Mutations in a minibinder against a cupin type-2 domain-containing protein

A loop methionine was the most distinctive residue of the site on the target, a cupin type-2 domain-containing protein. It lay beside a largely hydrophobic face of β-strands, against which a 73-residue minibinder placed three helices. All structures and binding effects described here were computed estimates and would need confirmation by experiment.

Target sequence: MQEVPQAASETVEVVDGVHLTQLAAGEAMSVQHFHIEPSAVVPEHSHPHEQVGYVITGTLTFEVDGEEFVVGPGDSYVVPGDEPHGAENRRDDPVSGIDVFSPPRTDPDWLD

Starting binder sequence: MSEGGLRAFRRFFQRLGEESPEALKEAARVLARAFRKLMEMDLSEEERENLEKLYRDLNELLEEVIEEKEEES

A model of the two together, with the target as the first chain:
């Protein structure tokens, strides 16, 4: 008897309206997909991993050190390690994209 | 901080390459695996088209960074 792996078992709603999918990881970096529903908020947090991201569809508003940055399709962004940041989808359509972390970030310890 | 195009990724790959050229080649394999899984997801036509372009652009960028590191040796 063989177990059949679930095709989409790794998508997790980490907070209301924010869905993350872990795609791949190596020793130097990891890649995840995000899908953020209209009006959803990623609370301010920090992590030691450097994060670079890219918006594929929609528009994401970041808040870093009291300043706001708007990222649209085709734009990339960087969050240095340990930099507090938050994000919000202020539009009526979903935002999706990818985030890349170094070192790899595969622990689901999102908010601690 | 917002950066147009793929400038943030260029700096990220350059930093990885400072650790070793092997890290950059691994990055290419990790991206290939990640994008294969992405293409298996239920994506809109717009998402799929944008991701296919992104994948080609990231691979081109990685090749550029690898060449830069090889020239430094």
């Amino acid at each position: 008897m063989q177990e059949v792996p679930q095709a989409a078992s790794e998508t997790v709603e980490v907070v209301d309206g924010v869905h993350l999918t872990q795609l791949a990881a190596g020793e130097a970096m990891s890649v995840q997909h995000f899908h953020i529903e209209p009006s959803a908020v990623v609370p301010e947090h920090s992590h030691p991993h450097e994060q670079v991201g890219y918006v594929i569809t929609g528009t994401l508003t970041f808040e870093v050190d009291g300043e706001e940055f708007v990222v649209g399709p085709g734009d990339s962004y960087v969050v240095p390690g340990d930099e507090p940041h938050g994000a919000e989808n202020r539009r009526d359509d979903p935002v999706s994209g990818i985030d890349v972390f170094s070192p790899p970030r595969t622990d689901p310890d999102w908010l601690d | 901080m917002s950066e147009g195009g793929l400038r943030a990724f260029r700096r990220f790959f350059q930093r990885l390459g400072e650790e070793s050229p092997e890290a950059l080649k691994e990055a290419a394999r990790v991206l290939a695996r990640a994008f294969r899984k992405l293409m298996e997801m239920d994506l809109s036509e717009e998402e799929r088209e944008n991701l296919e372009k992104l994948y080609r652009d990231l691979n081109e960028l990685l090749e550029e960074v690898i060449e830069e590191k090889e020239e430094e040796s």

In the starting complex, that methionine, target M29, touched binder F12, A27, V30 and L31. The binder's first helix covered target V52 and V100, its second ran past target L23 and the M29 loop, and its third reached target I56 and T57. Each mutant was made from, and compared with, the best design up to that point, termed the parent.

E3Q with F9W was predicted to be favorable. Binder position 3 had no lasting contact as either residue. F9, in the first helix, had lain against target V52, G53, Y54, S76 and V100. Tryptophan kept both valines and formed a hydrogen bond to S76, while binder G5 lost its bonds to that serine and binder L16 gained target A28 and M29. An indole offers both a broad nonpolar face and a hydrogen-bond donor, which made F9W the likelier cause, although it was not tested alone. This mutant became the parent.

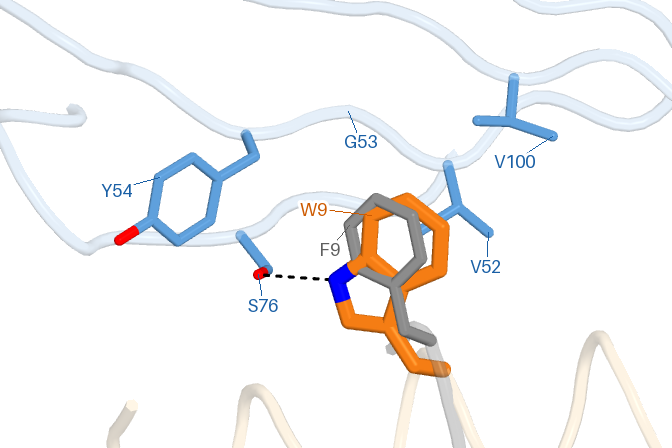
F9W beside target V52, S76 and V100, with the old side chain in gray, the new one in orange and target residues in blue. Only one of the repeated predictions is pictured each time, with dashes for its possible hydrogen bonds; the description keeps to bonds found in a majority of the models.

The complex bearing F12E, A34I and F35S was predicted to be far looser than the parent's, and no reliable binding arrangement emerged. Binder F12 had covered target E50, V52, V100, F101 and S102, A34 had met target L23 and V31, and F35 had met target I98. Removing two aromatic rings and placing a carboxylate near target E50 plausibly disrupted the hydrophobic center, but the three effects could not be separated.

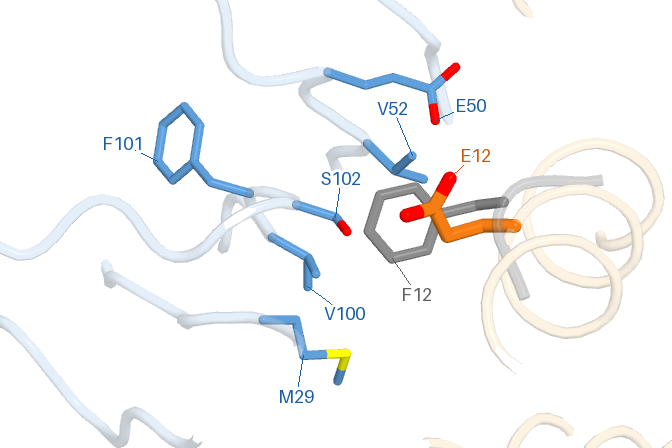
F12E with target M29, E50, V52 and V100.

The E26R, A34P and F35W mutant was expected to bind much less tightly than the parent. In the second helix, R26 formed a salt bridge with target E27 but gave up the glutamate's hydrogen bonds to the backbone of target E27 and A28. W35 still reached target I98, and P34 added target A24 to the alanine's partners. Proline lacks the amide hydrogen needed within a helix, so strain may have outweighed the new contacts.

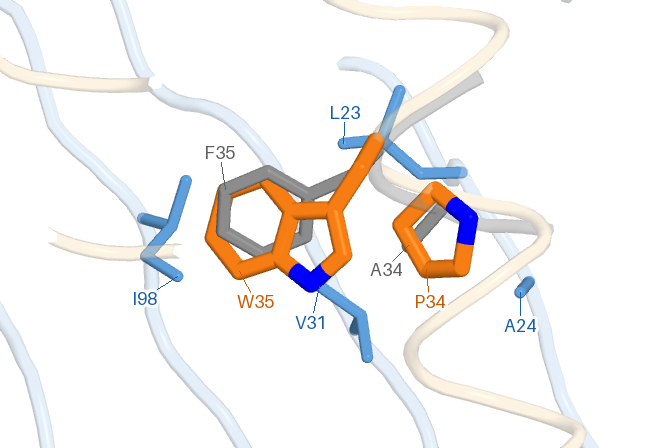
A34P and F35W with target L23, A24, V31 and I98.

The interface with E26N, V30T and L51A was predicted to be better than the parent's. N26 kept the hydrogen bonds to the backbone of target E27 and A28, and T30, similar in shape to valine, stayed against target A24, A25 and M29. In the third helix, A51 only grazed target I56, which leucine had contacted. Removing a negative charge beside target E27 may have helped, though no mutation was isolated. All three were carried into the new parent.

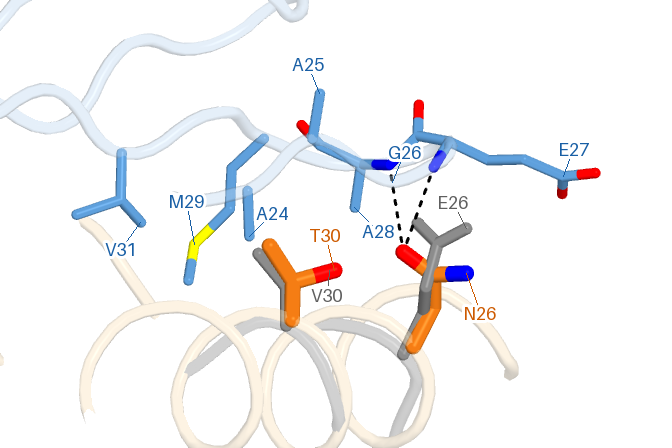
V30T and E26N with target A24 through M29.

W9F with L31M appeared detrimental to predicted binding. Binder M31 contacted target M29 as leucine had. F9 regained target Y54, and binder G5 again bonded to target S76, but the tryptophan's bond to that serine was gone, as was the contact of binder L16 with target A28. The restored contacts apparently did not compensate.

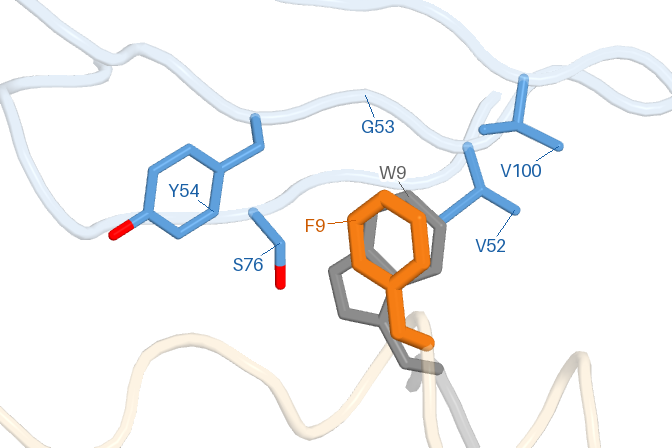
W9F with target V52, Y54, S76 and V100.

W9F, N26D and R33E together were predicted to be unfavorable. F9 again lacked the hydrogen bond to target S76. D26 retained the bonds to the target loop backbone, whereas E33, also in the second helix, exchanged the arginine's bond to the backbone of target A25 for a contact with target A24. Two new carboxylates may have been poorly suited to an already acidic target.

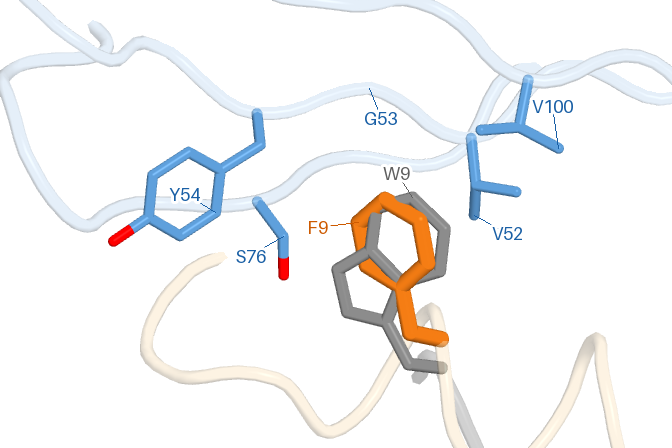
W9F against target V52, G53, Y54, S76 and V100.

With W9F and L16F, the modelled complex was far looser than the parent's. F9 made the same exchange at target Y54 and S76. In the first helix, F16 kept the leucine's partners, target A28 and M29, and added target S102. The drop exceeded that of the preceding W9F mutants, suggesting that a rigid ring fitted poorly here, although the contacts did not show why.

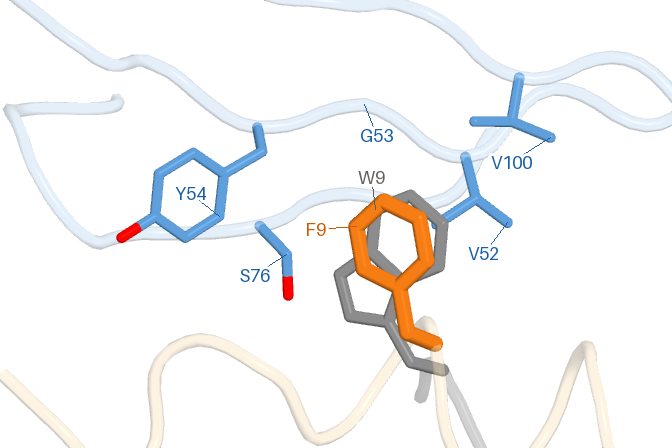
W9F near target V52, S76 and V100.

The W9F, L31M and R33Q mutant was expected to bind less tightly than the parent. Binder Q33 lost the hydrogen bond to target A25 and only brushed target L23 and A24. M31 stayed on target M29, and F9 formed no bond to target S76. The outcome resembled that of W9F with L31M, so R33Q added no evident penalty.

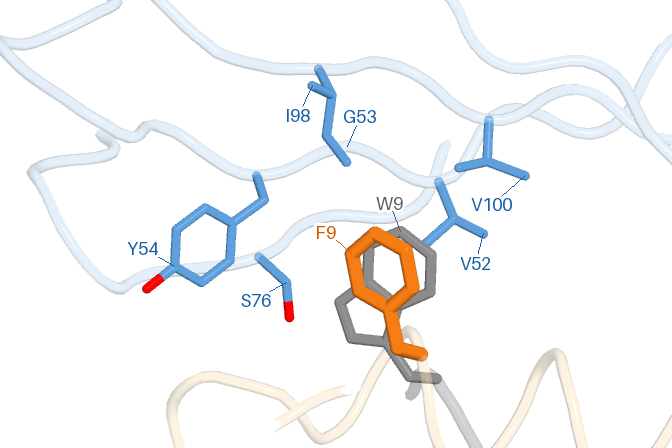
W9F with target V52, Y54, S76, I98 and V100.

Q3N with A8P gave a predicted interface worse than the parent's. Binder position 3 remained without a stable partner. P8 rested against target V78, which alanine had scarcely reached, while binder M1 lost target Y54. Proline may have disturbed the first helix immediately before W9.

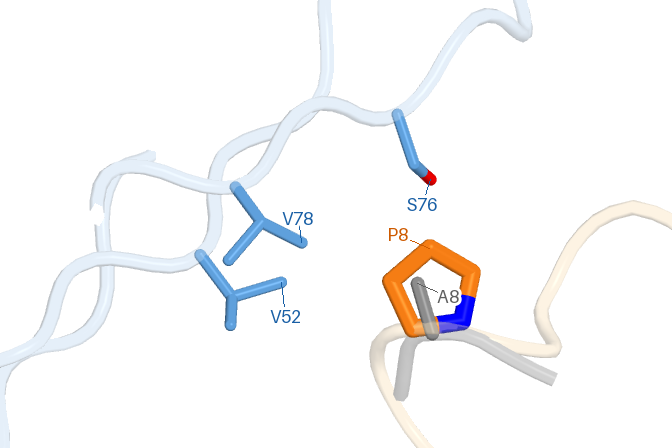
A8P with target V52, S76 and V78.

A23N, R33Q and M41V appeared to be of little consequence for predicted binding. Binder N23 made fuller contact with target A28, and Q33 again lost the bond to target A25. In the loop after the second helix, V41 gave up the methionine's contact with target T21 and only grazed target H33. These contacts were either minor or offset one another, and the parent was retained.

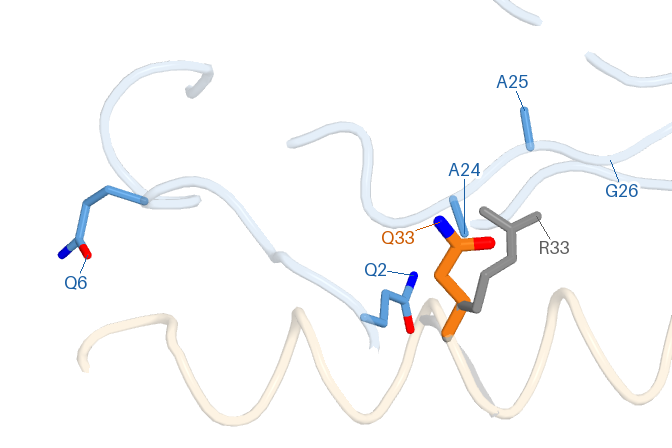
R33Q with target A24, A25 and G26.

W9Y, K37D and L38I were predicted to be strongly unfavorable. Y9 bonded to the backbone of target V52 in place of target S76. In the second helix, D37 nearly lost target S9 and L23, both touched by the longer lysine, and I38 kept target L23 but lost target H33. Reduced coverage of these residues, together with added negative charge, probably contributed.

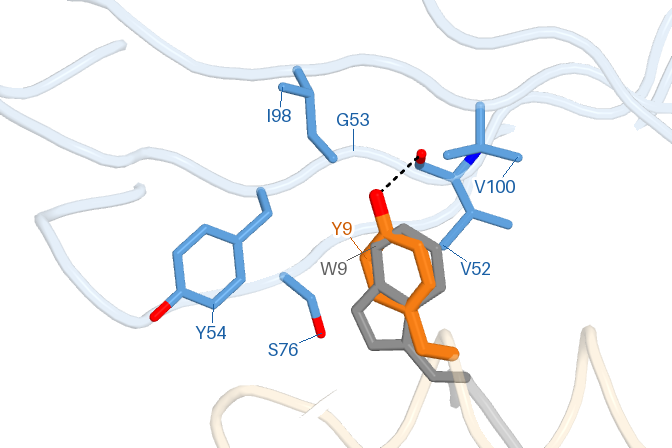
W9Y with target V52, Y54, S76 and V100.

The complex bearing A8P and L31M was predicted to be looser than the parent's. Binder P8 contacted target S76 and V78, and M31 remained on target M29, but binder L16 lost target A28 and binder M1 lost target Y54. As before, the extra contact made by a helical proline brought no overall benefit.

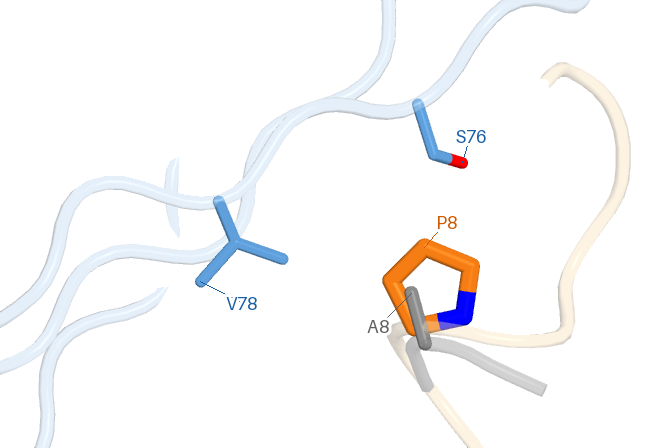
A8P with target S76 and V78.

The L16M, L38T and L54H mutant was expected to bind far less tightly than the parent. M16 preserved the contacts with target A28 and M29. T38 lost target H33 and hardly reached target L23. H54, in the third helix, kept target Y54 but lost target I98, as did binder F35. Placing polar side chains over this hydrophobic surface was the likeliest explanation.

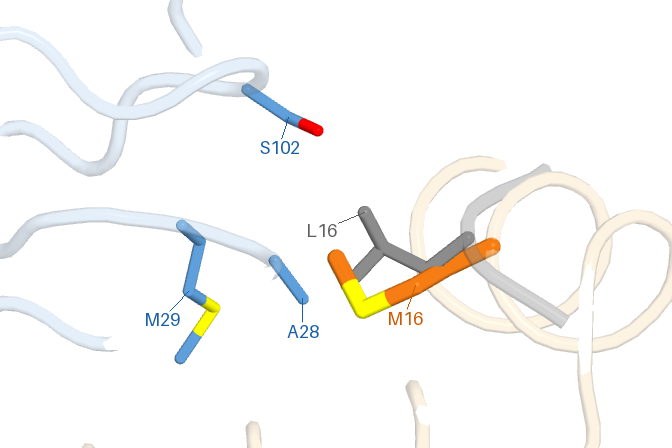
L16M with target A28, M29 and S102.

For W9F, N26D and T30V, the modelled interface was worse than the parent's. Binder V30 had the same partners as threonine, and D26 kept the bonds to the backbone of target E27 and A28. The missing bond from position 9 to target S76 and the charge restored beside target E27 were both possible causes.

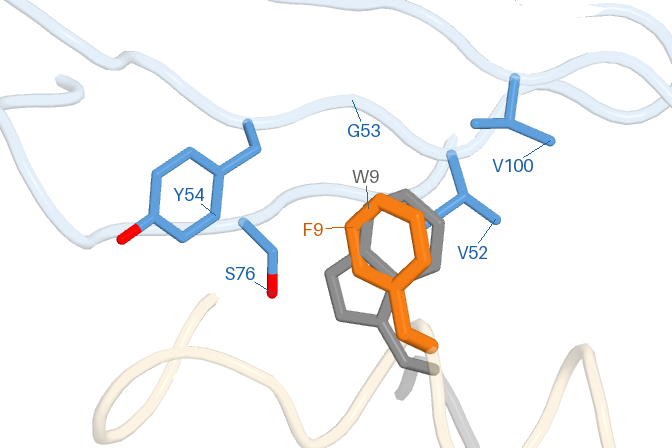
W9F beside target V52, G53, S76 and V100.

L16G with L54Q appeared to weaken predicted binding. Glycine, with no side chain, lost target A28 and M29. Q54 kept target Y54 and bonded to the backbone of target V55, but left target I98. Binder N26 and L31 also lost contacts with the target loop, suggesting that L16 had helped to seat the binder there.

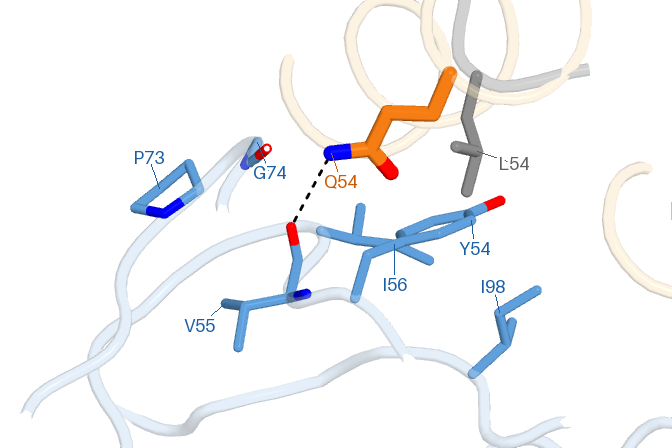
L54Q with target Y54, V55, I56 and I98.

L16E with E47V was predicted to be unfavorable. E16 exchanged the nonpolar contacts with target A28 and M29 for a hydrogen bond to target S102. In the third helix, V47 touched target I56 and T57 but could not keep the glutamate's bond to target S96, and binder N50 lost its bond to the I56 backbone. Each new side chain seemed to have the wrong polarity for its predecessor's partners.

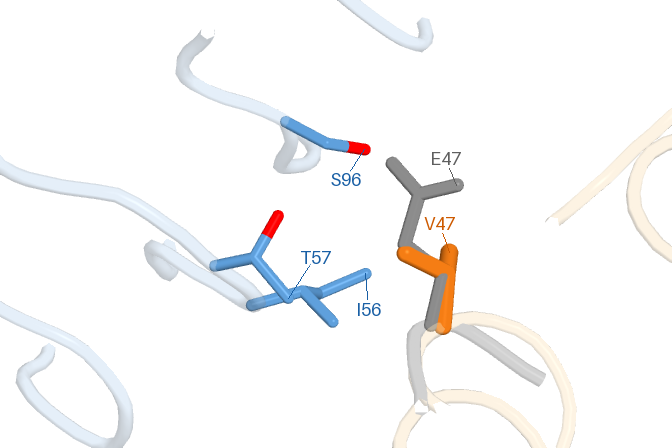
E47V with target I56, T57 and S96.

With A27F, K37M and E47A, the computed complex was looser than the parent's. In the second helix, F27 extended beyond target M29 to target V31 and V100, but binder T30 and L31 lost M29, possibly because the ring displaced them. M37 kept target L23 and lost target S9. A47 lost the bond to target S96 and made only marginal contact with target I56 and T57.

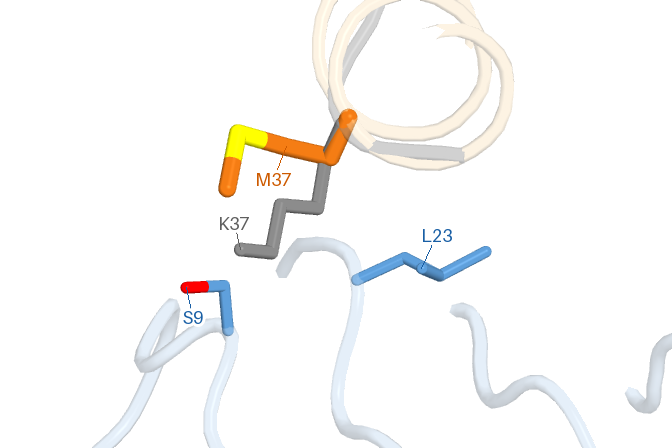
K37M with target S9 and L23.

The best design overall carried E3Q, F9W, E26N, V30T and L51A. It was predicted to bind far better than the starting design, and its interface was modelled with confidence.

Final binder sequence: MSQGGLRAWRRFFQRLGEESPEALKNAARTLARAFRKLMEMDLSEEERENAEKLYRDLNELLEEVIEEKEEES

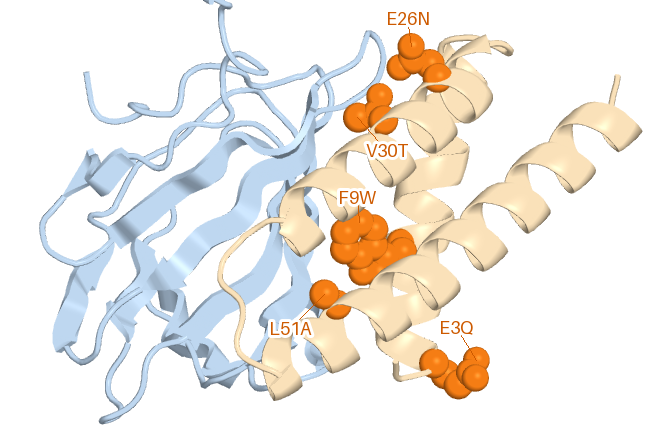
The final complex, with the target in pale blue, the binder in pale orange and side chains that differ from the start as orange spheres.

Because mutations were always tested in combination, the preferences at single positions remained inferences. The predictions favored aromatic binder residues over target V52 and V100: tryptophan at 9, bonded to target S76, and phenylalanine at 12, with binder R15 nearby pairing with target E50. Around target M29 they favored leucines at 16 and 31, a small residue at 27, threonine at 30 and a neutral asparagine at 26 to bond with the loop backbone. Binder A34, F35, K37, L38 and L54 covered the patch formed by target L23, V31, H33, Y54 and I98, while binder E47 and N50 supplied hydrogen bonds at its edge.

Binder positions 23, 33 and 41 tolerated the substitutions tried together, and alanine sufficed at 51. The predictions argued against proline within the helices, added acidic residues facing the target, polar replacements at 12, 35, 38 and 54, and bulky rings at 16 and 27, even where these made new contacts.